# Designing a nanobody against a Bacillus DUF3219 family protein

The target, a DUF3219 family protein from Bacillus: MALHDTDKIDLVSTDNNNEDIVYLTIFDALDWEDEGEHTLLLQDKINTYLTFIENGEIYDTVPELIGKAKFVIRVIAKHELNEYGTQFYHLVRDQLHGAGYGLQFNQRTPNNN

The starting nanobody, numbered sequentially along its chain: EVQLQASGGGLVQAGGSLRLSCAASGRTSSLFAMAWFRQAPGKEREFVTAIDLIGGSTSYTDSVKGRFTISRDNAKNTVYLEMNSLKPEDTAVYYCATQLVIRGRRLSDEGGYDYWGQGTQVTVSS

Co-folded model of the target and the binder:
């Protein structure tokens, strides 16, 4: 799955240690050289993910999640954030938190190839 | 729960200048971009210009490039539109709008804007 596939959900999973939490994962391989394109794709992808939860499609697709209501968007990124990317994710976290969603950002560990 | 207040419109002769302001208040912590749209009598609302509030990148519709300049003051949650070399076809109600970081779209897509001001009238006489 690539970030350019903005209409697709990359991964849905649960936390082995906290079964109430559902992770919806975005895989982001882009660097931050084209900040405008990068944020456009992230916004489209996040919107797809939120719609998937809010219209109930997540429960139709993964019935095992029925009854769970703690959702965390997780971004697994190839590249570290620059200053622009850091500020962008600060806004994303604020707005997701206000809507009742969690956000995690993790940079992929490059040496585990 | 964001309120936008547009101001600075008026009557000006062709070739003249105006400066519009759009001040945002309320829950402004997630604002990604602010834009100006305009609507002339009997026409659909059209995109004029926008500015990204993080990096300051701008977008302009072709008919205003070189004549209009958008700028921001993030400390005041305010954007400005400097309009120079005004033409009668610039006559319209100018609306400011803001795009949140989630559910956003292209800066020129009016469907990506969550909050809208009441507008300010700009009239350019020949």
């Amino acid at each position: 799955m690539a970030l350019h596939d903005t209409d697709k959900i990359d991964l849905v999973s649960t936390d082995n240690n906290n079964e109430d939490i559902v992770y919806l994962t975005i895989f982001d391989a882009l660097d931050w050289e084209d900040e405008g394109e990068h944020t456009l794709l992230l916004q489209d992808k996040i919107n797809t993910y939120l719609t998937f939860i809010e219209n109930g499609e997540i429960y139709d697709t993964v019935p095992e999640l029925i009854g769970k209501a703690k959702f965390v968007i997780r971004v697994i990124a190839k590249h570290e954030l620059n200053e622009y990317g850091t500020q962008f994710y600060h806004l994303v976290r604020d707005q997701l938190h206000g809507a009742g969603y969690g956000l995690q950002f993790n940079q992929r560990t490059p040496n585990n190839n | 729960e964001v309120q936008l207040q547009a101001s600075g419109g008026g009557l000006v002769q062709a070739g003249g200048s105006l400066r519009l302001s759009c001040a945002a208040s309320g829950r402004t912590s997630s604002l990604f971009a602010m834009a100006w749209f305009r609507q002339a009598p009997g026409k659909e609302r059209e995109f004029v210009t926008a500015i990204d509030l993080i990096g300051g990148s701008t977008s302009y519709t072709d008919s205003v490039k070189g004549r209009f300049t958008i700028s921001r003051d993030n400390a005041k949650n305010t954007v400005y539109l400097e309009m120079n070399s005004l033409k009668p076809e610039d006559t319209a109600v100018y609306y400011c709008a803001t795009q949140l970081v989630i559910r956003g779209r292209r800066l020129s897509d009016e469907g990506g804007y969550d909050y809208w001001g009441q507008g300010t009238q700009v009239t350019v006489s020949s």

All structures and binding effects here are computed predictions, not experimental measurements.

## Round 1: S108D

The binder's S108, in CDR3, has no steady target contact. Does the S108D variant bind less or more avidly than the starting design?

Prediction: More avidly, so S108D is carried forward.

D108 makes no steady contact either. Elsewhere, binder F32, I102 and G104 lose contacts with target Q43, L50 and N47, respectively. The contacts do not explain the gain.

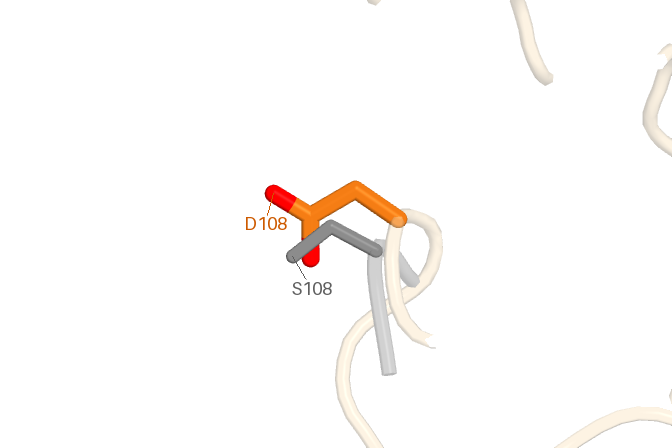
S108D, with the old side chain gray and the new one orange; target residues, otherwise blue, are too distant to appear. Here and below, any dashes link polar atoms that lie close in one sampled model; the text counts only contacts that most of the models share.

## Round 2: I102G+R105S

In CDR3, I102 rests against target I46, Q95 and L96, and its backbone hydrogen-bonds to N47 and Q95. Binder R105 grazes target L40. Does I102G+R105S raise, lower or preserve binding?

Prediction: Lowers it sharply.

No reliable bound structure emerges. Glycine removes a hydrophobic side chain and may loosen the loop, though the two substitutions' effects cannot be separated.

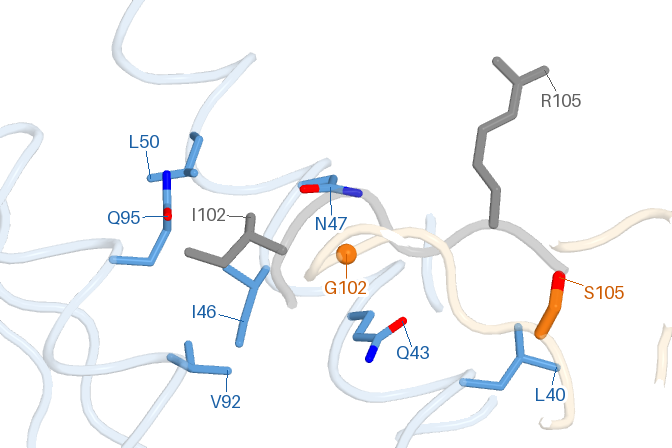
I102G+R105S beside target L40, I46, N47 and Q95.

## Round 3: G111K

G111, in CDR3, has no lasting contact with the target. Would swapping the running best for the G111K variant improve binding?

Prediction: No, it's a lateral change, and G111 stays.

The lysine finds no steady partner either, which may be why its size and charge matter little.

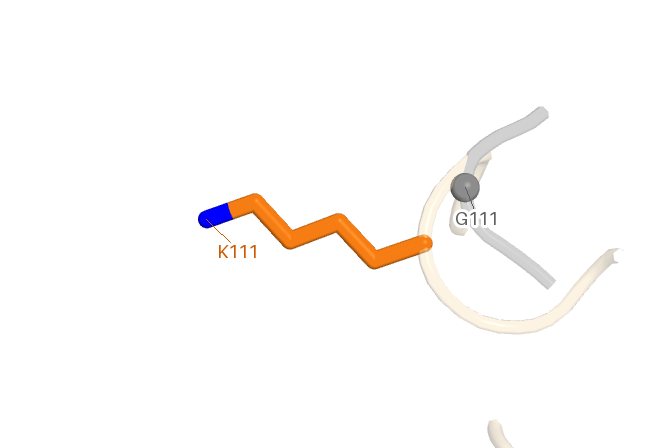
G111K, with no target residue near enough to show.

## Round 4: L31A

L31, in CDR1, only brushes target L91. Does L31A improve, impair or maintain binding?

Prediction: Likely impairs it severely.

The variant cannot be placed confidently on the target. So faint a contact does not explain the loss; position 31 may instead help shape CDR1.

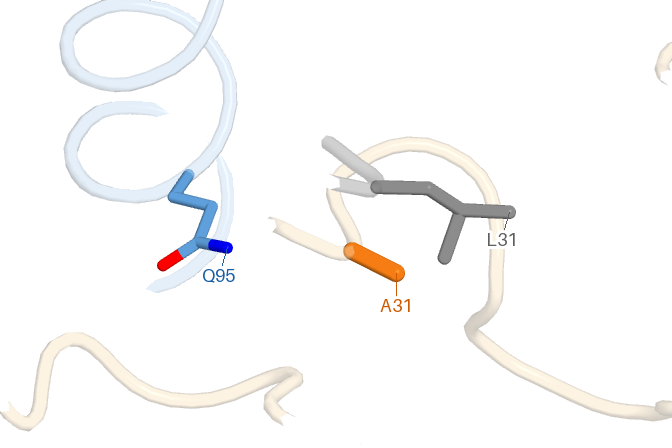
L31A near target Q95.

## Round 5: I102T

The side chain of binder I102 lies against target I46, Q95 and L96. Is I102T enhancing, neutral or detrimental for affinity?

Prediction: Detrimental.

T102 still touches target Q95 but loses I46, L96 and the backbone hydrogen bonds. A smaller, polar side chain probably suits this hydrophobic patch poorly.

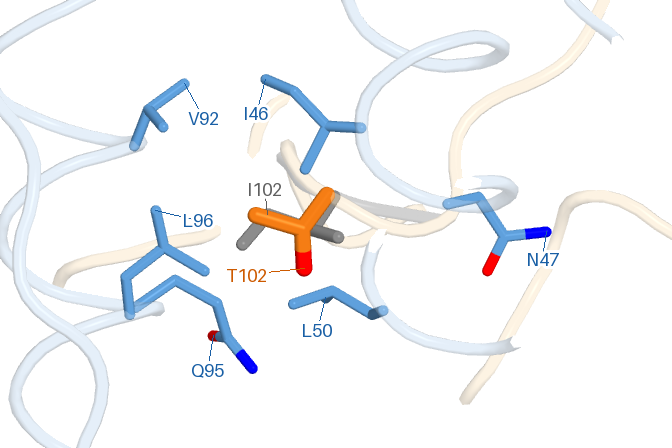
I102T among target I46, N47, Q95 and L96.

## Round 6: D52E

D52, in CDR2, sits against target Y84 and hydrogen-bonds to it. Does binding get worse or better with D52E?

Prediction: Worse, most likely.

E52 keeps the hydrogen bond but loses the packing, and binder I102 loses target L96. With the charge unchanged, glutamate's extra length is the likely problem.

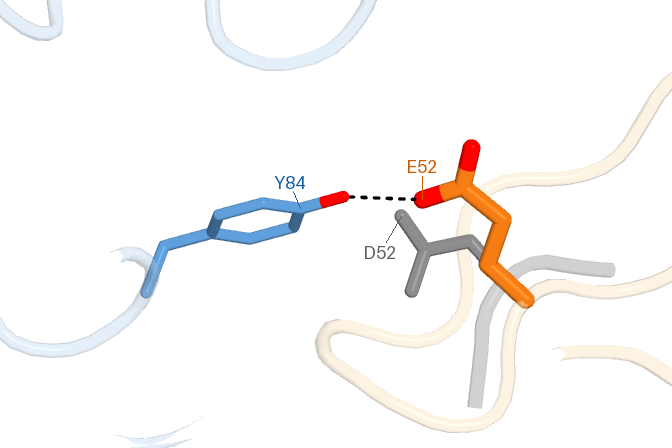
D52E beside target Y84.

## Round 7: S29D

S29, in CDR1, lightly touches target L91 and D94. Does the S29D variant bind less or more avidly than the running best?

Prediction: More avidly, so S29D joins S108D.

D29 merely grazes target L91, but binder F32 gains packing against L91, and binder Q99 gains a hydrogen bond to target Q43. Binder S30 now bonds through its own backbone to target Q95, giving up its packing there and its bond to Q95's backbone. The benefit may come indirectly, from the loops settling differently.

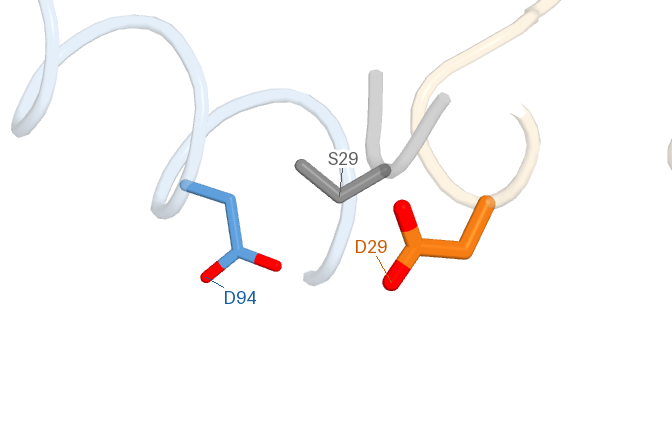
S29D near target D94.

## Round 8: V101L

V101, in CDR3, nestles among target Q43, F88, L91, V92 and Q95, with backbone hydrogen bonds to both glutamines. Does V101L raise, lower or preserve binding?

Prediction: Lowers it greatly.

No convincing complex forms. Leucine is also hydrophobic, but it is longer and branches differently, so it probably overfills a snug site.

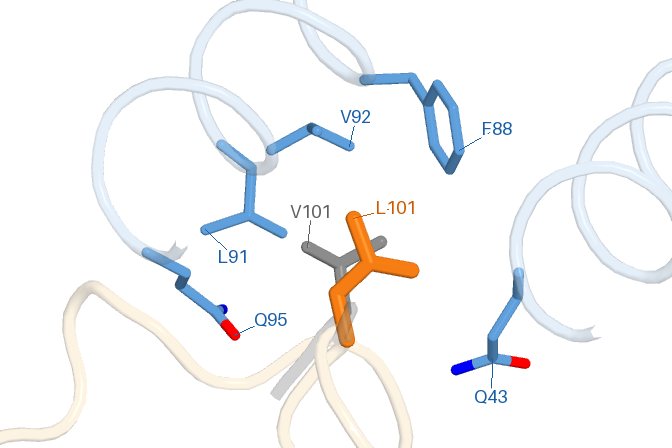
V101L among target Q43, F88, L91, V92 and Q95.

## Round 9: I54V+R105P

I54, in CDR2, lies along target Y84, Q87, F88 and L91, while R105, in CDR3, skims target L40 and Q43. Would switching to I54V+R105P improve binding?

Prediction: No, it's a major setback.

The binding arrangement becomes uncertain. Valine may cover the target helix less fully, and proline may distort CDR3; either or both could be responsible.

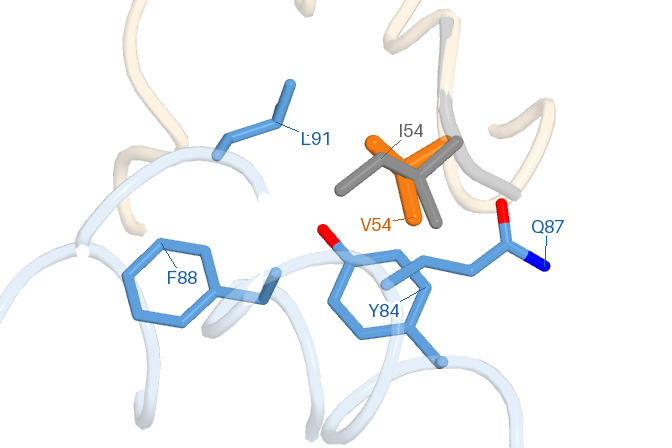
I54V, overlaid on the earlier design's pose, with target Y84, Q87, F88 and L91.

## Round 10: L31Q

Binder L31 still makes only glancing contact with target L91. Does L31Q improve, impair or maintain binding?

Prediction: Likely impairs it badly.

As with alanine, no dependable complex emerges. Polar glutamine may fail to support the loop's shape, though the target contacts offer no explanation.

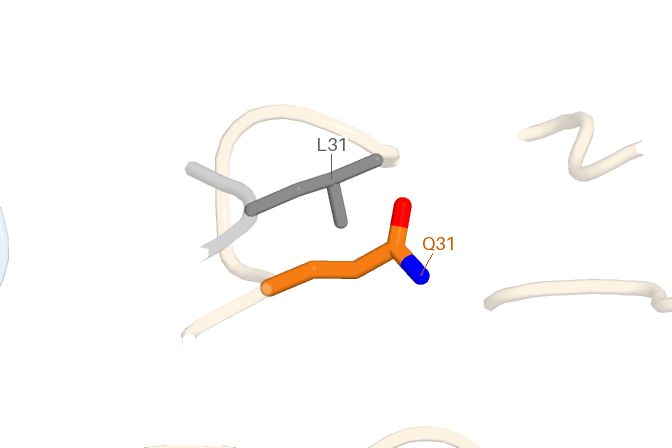
L31Q, with no target residue close enough to draw.

## Round 11: S30N+L31P

In CDR1, the S30 backbone hydrogen-bonds to target Q95, and L31 brushes target L91. Is S30N+L31P enhancing, neutral or detrimental for affinity?

Prediction: Enhancing, and both substitutions enter the running best.

N30 and P31 make the same contacts as their predecessors. Proline restricts the backbone and might hold CDR1 in a useful shape where alanine and glutamine do not, but neither substitution is tested alone.

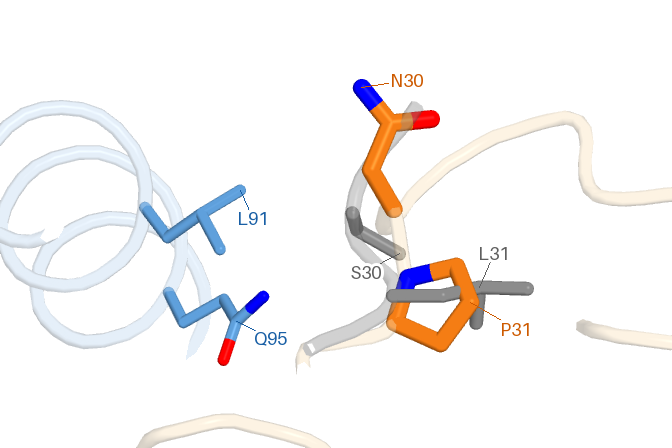
S30N+L31P beside target L91 and Q95.

## Round 12: N30S+F32Y

In CDR1, the N30 backbone bonds to target Q95, and F32 presses against target Q43, F88 and L91. Does binding get worse or better with N30S+F32Y?

Prediction: Much worse, most likely.

S30 only grazes target L91 and D94, and Y32 trades its packing for a hydrogen bond to target T39. Binder Q99 and G104 lose their bonds to target Q43 and N47. The added hydroxyl may pull the ring out of place, although N30S could contribute.

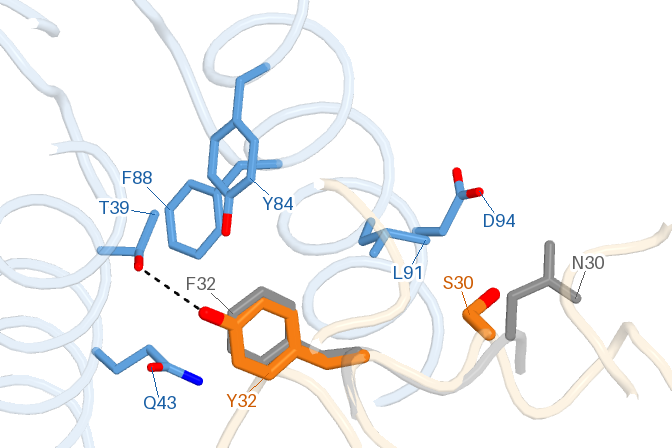
N30S+F32Y with target T39, Q43, F88, L91 and D94.

## Round 13: F32M+G104R

The ring of binder F32 meets target Q43, F88 and L91. In the running best, the backbone of CDR3's G104 again hydrogen-bonds to target N47. Does the F32M+G104R variant bind less or more avidly?

Prediction: Far less avidly.

The nanobody finds no clear placement. Methionine lacks the flat aromatic face, and arginine may crowd the loop, but their shares of the loss are unknown.

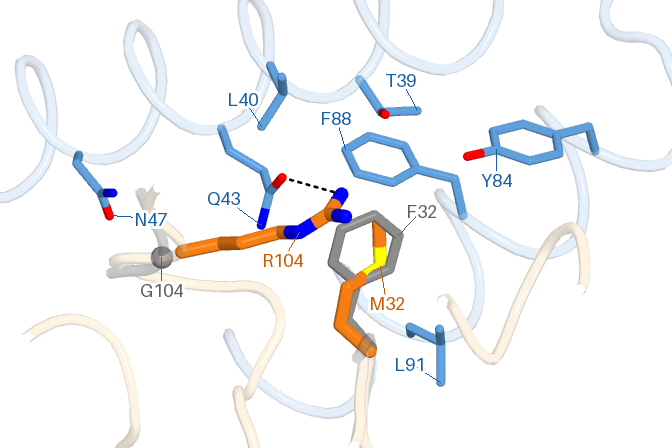
F32M+G104R with target Q43, N47, F88 and L91.

## Round 14: L100G+V101L

In CDR3, L100 leans on target Q95, and V101 fills the site between target Q43, F88, L91, V92 and Q95. Does L100G+V101L raise, lower or preserve binding?

Prediction: Lowers it steeply.

No trustworthy complex results. V101L alone behaves similarly in round 8, so it may be enough to explain this loss, and any flexibility from glycine fails to rescue it.

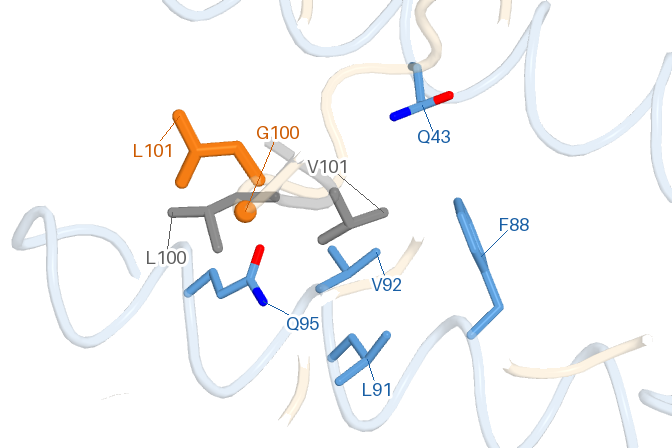
L100G+V101L, overlaid on the earlier design's pose, with target Q43, F88, L91, V92 and Q95.

## Round 15: I54V+G104L

Binder I54 covers target Y84, Q87, F88 and L91, and binder G104 bonds through its backbone to target N47. Would swapping the running best for I54V+G104L improve binding?

Prediction: No, it's a large setback.

The bound geometry is unresolved. Both variants containing I54V fare poorly, as do both that replace G104, so reduced packing and a crowded loop each remain plausible.

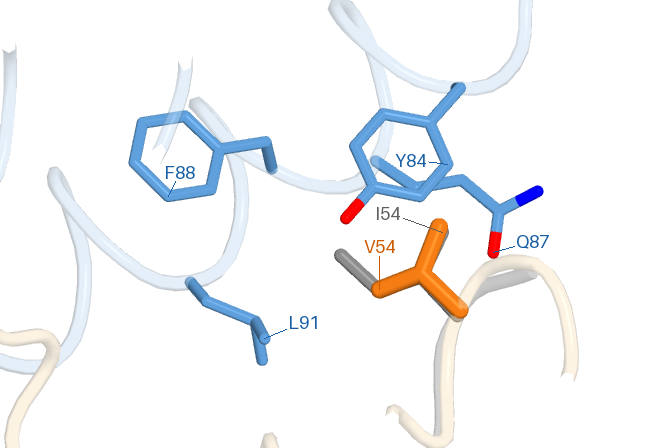
I54V, overlaid on the earlier design's pose, beside target Y84, Q87, F88 and L91.

## Round 16: R103Y

R103, in CDR3, forms a salt bridge with target E54 and a backbone hydrogen bond to target N47. Does R103Y improve, impair or maintain binding?

Prediction: Likely impairs it heavily.

No credible bound structure appears. Neutral tyrosine cannot replace the salt bridge, suggesting that the charge pair helps anchor CDR3.

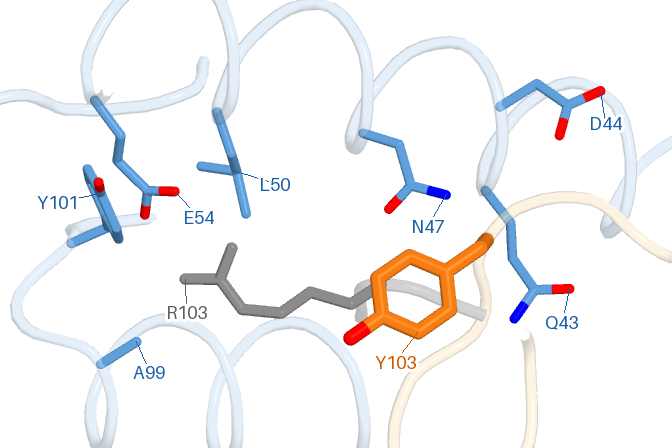
R103Y, overlaid on the earlier design's pose, near target N47, L50 and E54.

## What this target wants

The overall best design carries S29D+S30N+L31P+S108D. It is predicted to bind far better than the start, with moderate confidence in its modelled interface.

Its sequence: EVQLQASGGGLVQAGGSLRLSCAASGRTDNPFAMAWFRQAPGKEREFVTAIDLIGGSTSYTDSVKGRFTISRDNAKNTVYLEMNSLKPEDTAVYYCATQLVIRGRRLDDEGGYDYWGQGTQVTVSS

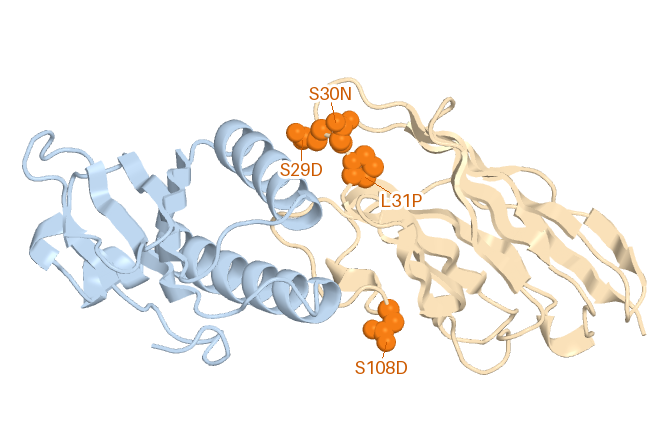
The final complex, with the target pale blue, the binder pale orange and side chains that differ from the start as orange spheres.

The predictions favor closely fitting hydrophobic side chains against the target's helices. Binder F32, I54 and V101 gather around target F88 and L91, while binder I102 reaches target L96.

Polar contacts frame this core. The models favor a short aspartate at binder position 52 for target Y84 and an arginine at 103 for target E54. The backbone of binder residues 101 to 104 bonds to target Q43, N47 and Q95.

The predicted gains come from outside the core: aspartates at binder positions 29 and 108, and N30 together with P31. The predictions argue against lengthening D52 or V101, making I102 smaller and polar, putting tyrosine at 103, or putting alanine or glutamine at 31. Keeping F32, I54 and G104 also looks prudent, although that evidence comes only from paired substitutions.